The binder covers a mostly helical surface of a regulator protein from Pseudomonadota. On this surface, exposed phenylalanine and isoleucine side chains lie among serines, threonines, histidines and many acidic residues.

Target sequence: MNSISTDTSATNLHLVAALQEERSAVWTLYCQIAEMKPFSSENAIRPMLSEFSQLLIDYISFGHFSIYEHLITEKQHQTSTLSYAEKMYPAFSNTTESAITFSDTYDDGKRKFNTENLAQDLSVLGERLAERMELEDRLCSMLLH

The starting design is a 63-residue minibinder: MSEERYRKAALEFFRKHYRPKFRREHIRSYKRAHPGMSLEELIDLLSEVYTDEELEELADVIR

Backbone model:
Amino acid sequence: MNSISTDTSATNLHLVAALQEERSAVWTLYCQIAEMKPFSSENAIRPMLSEFSQLLIDYISFGHFSIYEHLITEKQHQTSTLSYAEKMYPAFSNTTESAITFSDTYDDGKRKFNTENLAQDLSVLGERLAERMELEDRLCSMLLH
Amino acid sequence: MSEERYRKAALEFFRKHYRPKFRREHIRSYKRAHPGMSLEELIDLLSEVYTDEELEELADVIR
């Protein structure tokens, strides 16, 4: 067994842990924003939405570059792993599109800011994130085993 | 298939599906996901995906 194999395993474990930390940060800020309902203070909520949107995009991109990419490049791991990753691609695309749409709505300096639909938009986004994270957990397990 | 081909494909996917305003975040996330990648390797990879104009706009985050 070569040291290269040991280094890859340690790297993957670190990346999974980092992803899980970012996931926790995403949910923490999501909940803080949701608790500000009925969203009456634009000055208080607008910077939080901007921070949340940036964190959300960082989380999604990191998951693709760390877990999904490494899973694909280490395909000698198992053939069933590649089939599962391909099956999950539409769900990853859907949550990516949702995150972009949310950012366009709430973190776009050119668009009139309003919170009329924010509660509904957060609810939809939260459901899609939860679905992605469940699938993501299985990919993480496959990467580490 | 080489790791480099897969890395290029990941960046191309993100460039295609995300708005230009997110490219800084994508590059930061990519660097964090590949802590052993040298600056030269990163520049070589990004040069295959982004135009010279785009790279100039992103130079500070690449370094």

The binder's first helix lies along target His64, Phe65, Glu69 and Thr73, while its second covers target Ile57, Asp58, Phe62 and Phe65. The loop between them reaches target Ile100 and Asp104. Each round mutates the current lead, the highest-ranked design so far. All structures and outcomes here come from computed predictions, not from measurements.

## Round 1: Tyr30Leu

Tyr30Leu, in the binder's second helix, is predicted to bind more weakly than the starting design. The tyrosine rests against target Phe65, whereas the leucine variant cannot be placed reliably on the target. Leucine is hydrophobic but shorter and lacks a flat ring, so it may meet the phenylalanine less well. Tyr30 stays.

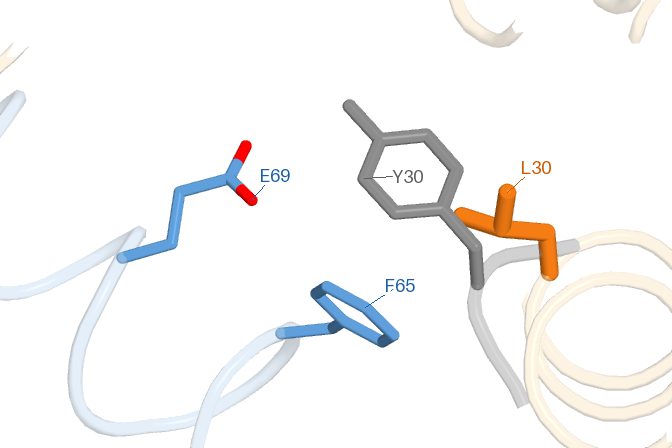
Tyr30Leu overlaid on the earlier design's pose, with the old side chain in gray, the new one in orange, and target Phe65 and Glu69 in blue. These views use one predicted model apiece and draw its polar contacts as dashes; the text counts only contacts that most of the models share.

## Round 2: Ala9Leu

Ala9Leu, in the first helix, has a large positive predicted effect. Alanine makes no lasting contact, but leucine reaches target Glu69 and Ile72, probably burying nonpolar surface that the methyl group leaves open. Nearby, binder Tyr6 gains packing and a hydrogen bond with target His70, and the backbone of binder Ala10 bonds to target Glu69. This variant becomes the current lead.

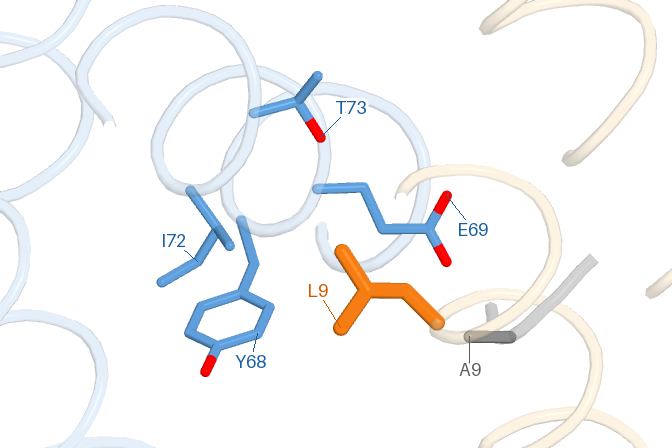
Ala9Leu beside target Tyr68, Glu69, Ile72 and Thr73.

## Round 3: Phe14Asp

Phe14Asp is predicted to destabilize the complex severely. In the current lead, this first-helix ring lies against target Phe65; with aspartate, no dependable binding arrangement emerges. The likely cost is both the lost aromatic contact and a charge placed against a nonpolar side chain, where it would have to shed water. The mutation is dropped.

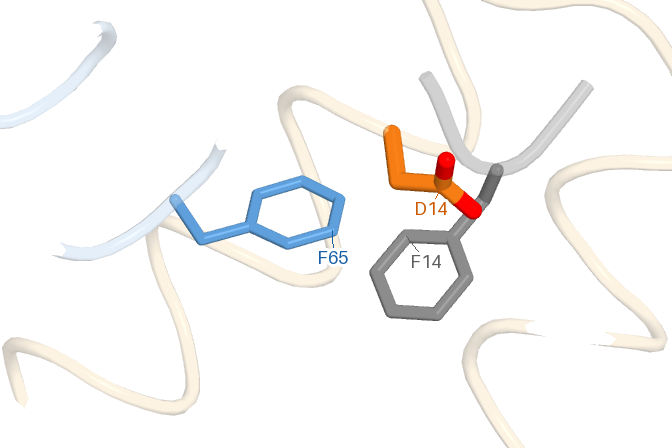
Phe14Asp next to target Phe65.

## Round 4: Phe13His

With Phe13His, the design is far inferior by the score. This first-helix phenylalanine nestles among target Ser61, His64, Phe65 and Thr96, and the variant's position on the target is uncertain. Histidine is also aromatic, but its smaller, more polar ring presumably fills this site poorly. The current lead keeps Phe13.

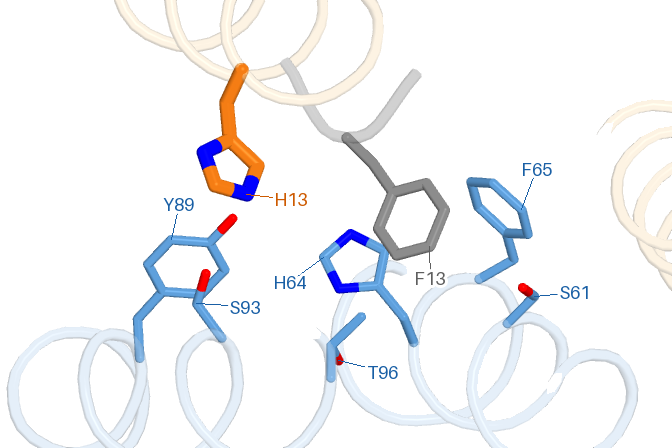
Phe13His laid onto the earlier pose, among target Ser61, His64, Phe65 and Thr96.

## Round 5: Ala10Arg

The Ala10Arg variant is predicted to bind much more weakly and is set aside. This first-helix alanine contacts target Glu69 through a backbone hydrogen bond. Although arginine could in principle pair with that glutamate, the variant yields no trustworthy complex. The helix may sit too close to the target here to admit a long side chain.

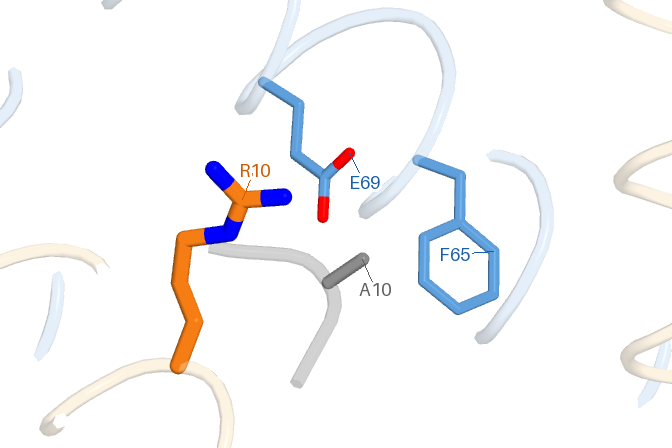
Ala10Arg superimposed on the earlier pose, near target Phe65 and Glu69.

## Round 6: Arg28Met

The predicted effect of Arg28Met, in the second helix, is strongly negative. Arginine forms a salt bridge with target Asp58, and the methionine variant has no well-defined placement. Methionine preserves much of the length but none of the charge, which suggests that the ion pair is what matters. Arg28 is retained.

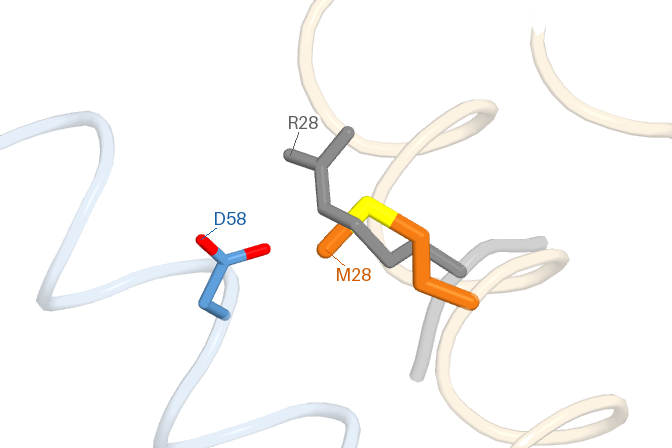
Arg28Met overlaid on the earlier pose, beside target Asp58.

## Round 7: Glu12Leu

Glu12Leu, in the first helix, is inferior by the score and is not carried forward. Neither side chain holds a steady contact with the target, so direct contacts do not explain the result. Elsewhere, hydrogen bonds from binder Tyr6 to target His70 and binder Lys16 to target Ser93 disappear, while binder Leu9 and His34 gain contacts with target His64 and Phe65, respectively. The effect may be indirect.

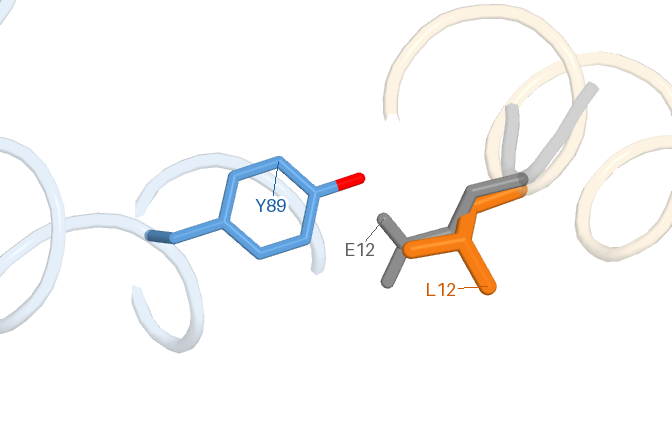
Glu12Leu with target Tyr89.

## Round 8: Ala33Ser

Ala33Ser is predicted to destabilize the complex greatly. At the end of the second helix, alanine tucks against target Phe62, Phe65 and Ser66, and its backbone bonds to target His70. The serine variant cannot be positioned with confidence. Its added hydroxyl may be too bulky or too polar for this snug aromatic site, and Ala33 stays.

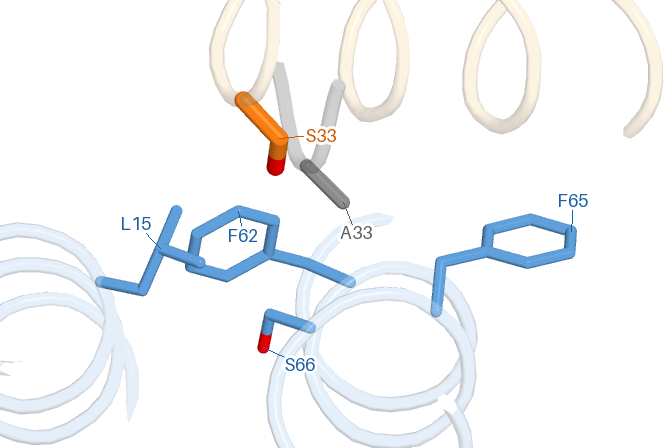
Ala33Ser laid onto the earlier pose, with target Leu15, Phe62, Phe65 and Ser66.

## Round 9: Tyr6Phe and Arg28Glu

Together, Tyr6Phe and Arg28Glu give a design predicted to bind far more weakly, with no reliable model of the complex. Binder Tyr6 lies against target Glu69, His70 and Thr73 and hydrogen-bonds to His70 and Glu74; phenylalanine lacks its hydroxyl. Glutamate at binder position 28 would face target Asp58 with a like charge. Round 6 makes that reversal a plausible cause, but the two effects are not separated, and neither mutation is kept.

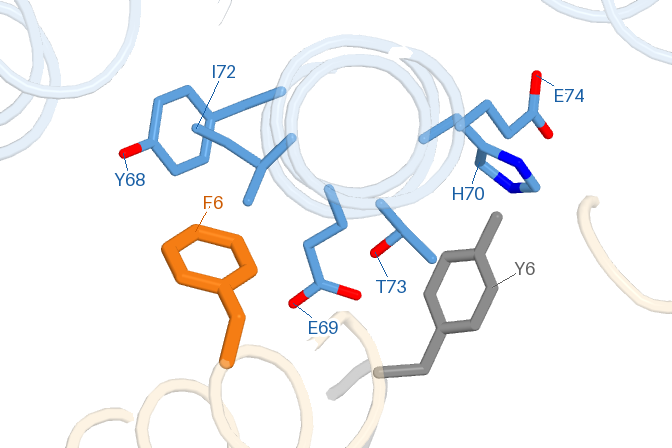
Tyr6Phe superimposed on the earlier pose, near target Glu69, His70, Thr73 and Glu74.

## Round 10: Arg5Leu and Tyr6Arg

The pair Arg5Leu and Tyr6Arg, early in the first helix, is superior by the score and gives the new current lead. Binder Arg5 touches target Ile72, bonds to its backbone and forms a salt bridge with target Glu86; leucine instead lies against target Ile72 and Thr73. Binder Arg6 gives up the tyrosine's hydrogen bonds and only grazes target Glu69 and Thr73. Nonpolar packing may outweigh the lost polar contacts, though neither mutation can be credited alone.

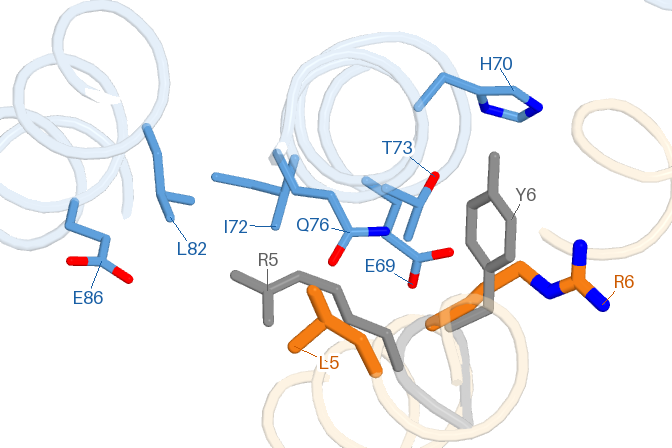
Arg5Leu and Tyr6Arg with target Glu69, His70, Ile72, Thr73 and Glu86.

## Round 11: Glu12Thr and Phe13Gln

Combining Glu12Thr with Phe13Gln has a large negative predicted effect. In the current lead, binder Glu12 just brushes target Tyr89, while binder Phe13 fills its site by target His64 and Phe65. The variant has no convincing placement. Loss of the ring would fit round 4, although the threonine may also contribute. Both mutations are discarded.

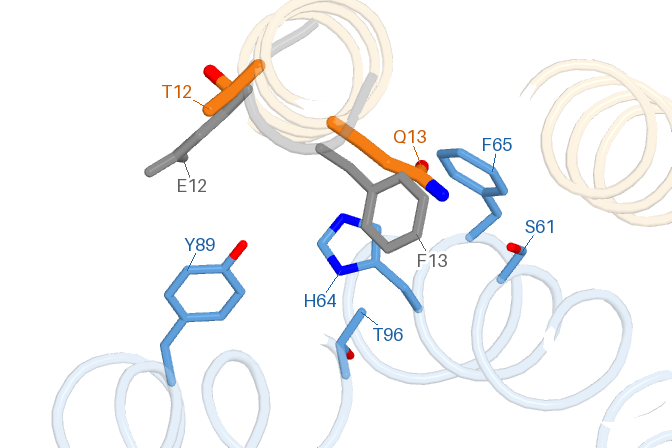
Glu12Thr and Phe13Gln overlaid on the earlier pose, with target Ser61, His64, Phe65, Tyr89 and Thr96.

## Round 12: Leu9Glu and Arg28Pro

The variant carrying Leu9Glu and Arg28Pro is far inferior by the score, and how it would sit on the target is unclear. Glutamate replaces the leucine that covers target Glu69 and Ile72, bringing like charges together. Proline removes the salt bridge to target Asp58 and tends to disrupt helices. Either could account for the drop, and the current lead is unchanged.

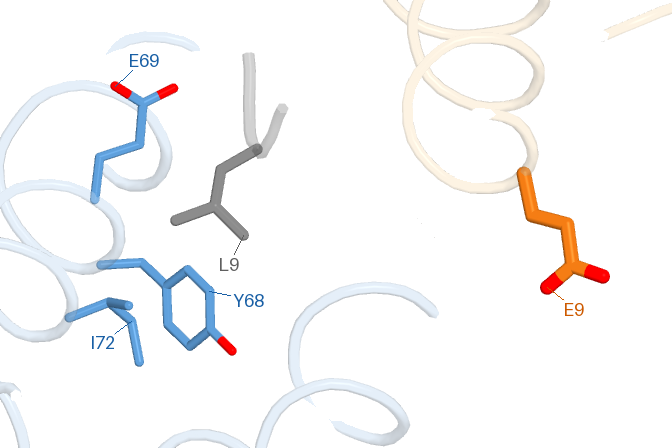
Leu9Glu laid onto the earlier pose, beside target Tyr68, Glu69 and Ile72.

## Round 13: His17Tyr

His17Tyr, at the end of the first helix, is predicted to stabilize the complex and joins the current lead. Both rings rest on target Thr96, Glu97 and Ile100, but the hydrogen bond moves from target Glu97 to Ser93, perhaps because tyrosine reaches farther. Among other shifts, binder Lys16 gains a salt bridge with target Glu97, and binder Arg19 loses contact with target Ile100. The benefit may therefore involve the neighbors too.

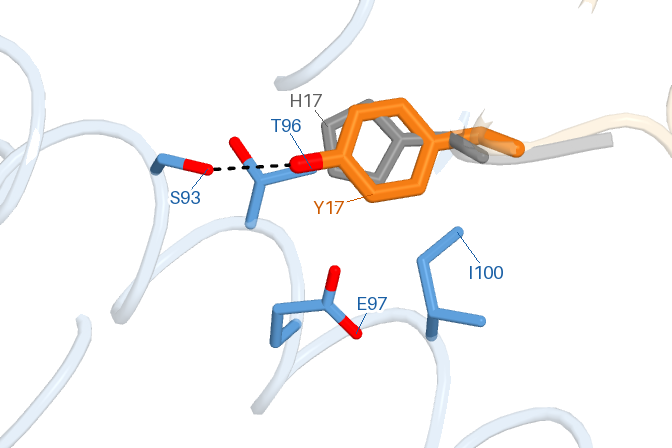
His17Tyr among target Ser93, Thr96, Glu97 and Ile100.

## Round 14: Glu25Ser

With Glu25Ser, in the second helix, the binder is predicted to bind more tightly. Glutamate lies against target Ile57 and Asp58, with its charge close to the aspartate's. Serine keeps the Ile57 contact and hydrogen-bonds to Asp58, apparently turning a repulsion into an attraction. Binder Ser29 also gains a hydrogen bond to target Ser61. The mutation is carried forward.

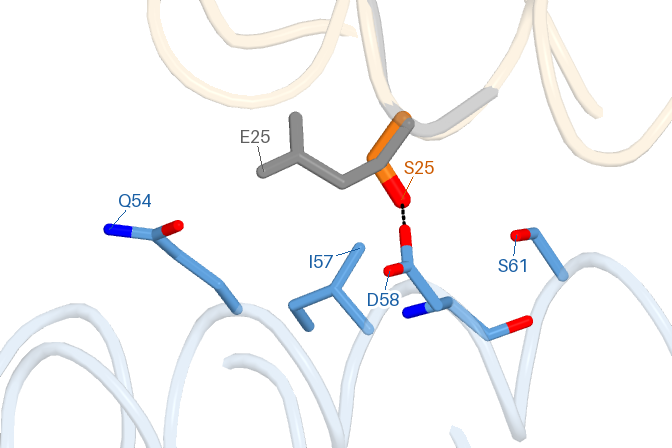
Glu25Ser with target Gln54, Ile57, Asp58 and Ser61.

## Round 15: Arg32Lys

Arg32Lys leaves the score essentially unchanged. Both second-helix side chains form a salt bridge with target Glu22 and lean on target Phe62, although only arginine also packs against the glutamate. A positive charge on a long, flexible chain seems sufficient. The current lead keeps Arg32.

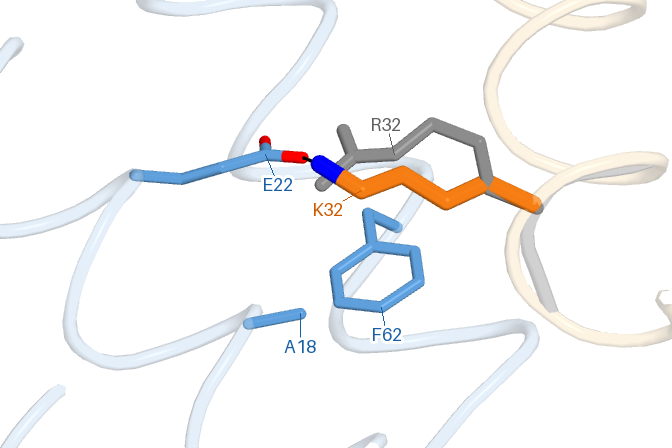
Arg32Lys near target Ala18, Glu22 and Phe62.

## Round 16: Leu9Lys and Tyr30Lys

Leu9Lys with Tyr30Lys is predicted to destabilize the complex sharply, and neither is adopted. In the current lead, the leucine meets target Glu69 and Ile72, and the tyrosine meets target Phe65. The double mutant finds no reliable arrangement. Even on an acidic surface, positive charge appears a poor substitute for this packing, though each mutation's share is unknown.

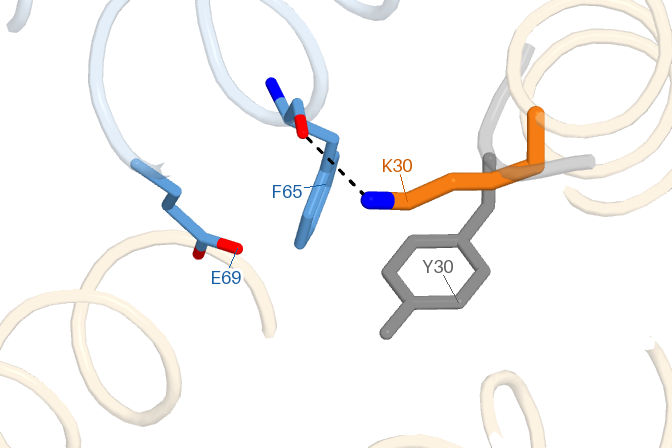
Tyr30Lys beside target Phe65 and Glu69.

## Round 17: Phe13Tyr and Lys21His

The predicted effect of Phe13Tyr with Lys21His is about neutral, so the current lead stands. Tyrosine preserves the ring's contacts with target Ser61, His64 and Phe65 and adds Thr96. In the second helix, histidine touches target Asp108, giving up lysine's salt bridge to target Asp104 and hydrogen bonds to target Ser103 and Asp107. Both mutations may be tolerated, or a gain may offset a loss.

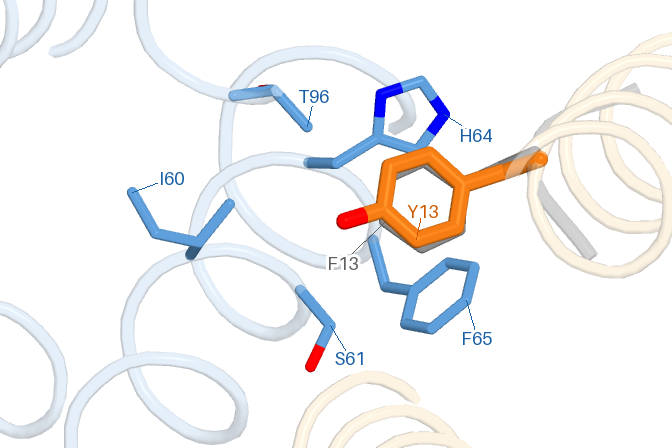
Phe13Tyr among target Ile60, Ser61, His64, Phe65 and Thr96.

## What the predictions favor

The best design overall is the round 14 variant, which carries Arg5Leu, Tyr6Arg, Ala9Leu, His17Tyr and Glu25Ser. It is predicted to bind far more tightly than the starting design, and its interface is modelled with confidence.

Final sequence: MSEELRRKLALEFFRKYYRPKFRRSHIRSYKRAHPGMSLEELIDLLSEVYTDEELEELADVIR

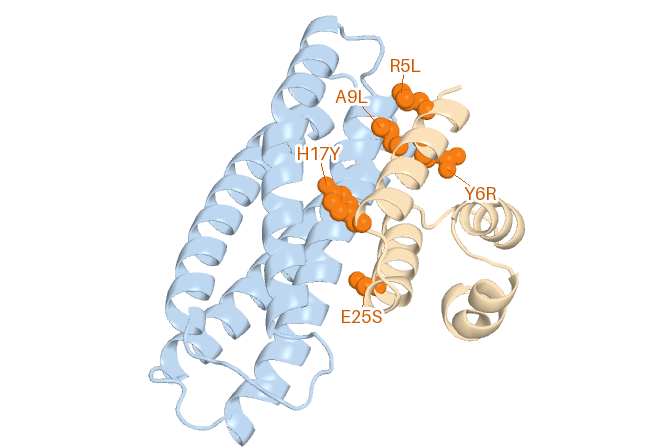
The whole final complex, with the target in pale blue, the binder in pale orange and the side chains that differ from the start as orange spheres.

The predictions favor an aromatic core around target Phe65, supplied by binder Phe13, Phe14 and Tyr30, with tyrosine a possible alternative at position 13. Alanine is preferred at binder positions 10 and 33, where space appears tight. Toward the edges, they favor leucine at binder position 9 against target Ile72 and tyrosine at position 17 reaching target Ser93. Binder Leu5 also covers target Ile72, but is supported only in combination with Arg6.

Around this core, the predictions favor polar side chains matched to the target's acids. Binder Arg28 and Ser25 suit target Asp58, and either arginine or lysine at binder position 32 suits target Glu22. Binder Arg19 and Lys21 pair with target Asp104, although neither is tested alone.

The variants that fare poorly suggest what to avoid: smaller or charged replacements for the core rings, charge at binder position 9, larger side chains in place of the close-lying alanines, leucine at position 12, and loss of the positive charge facing target Asp58.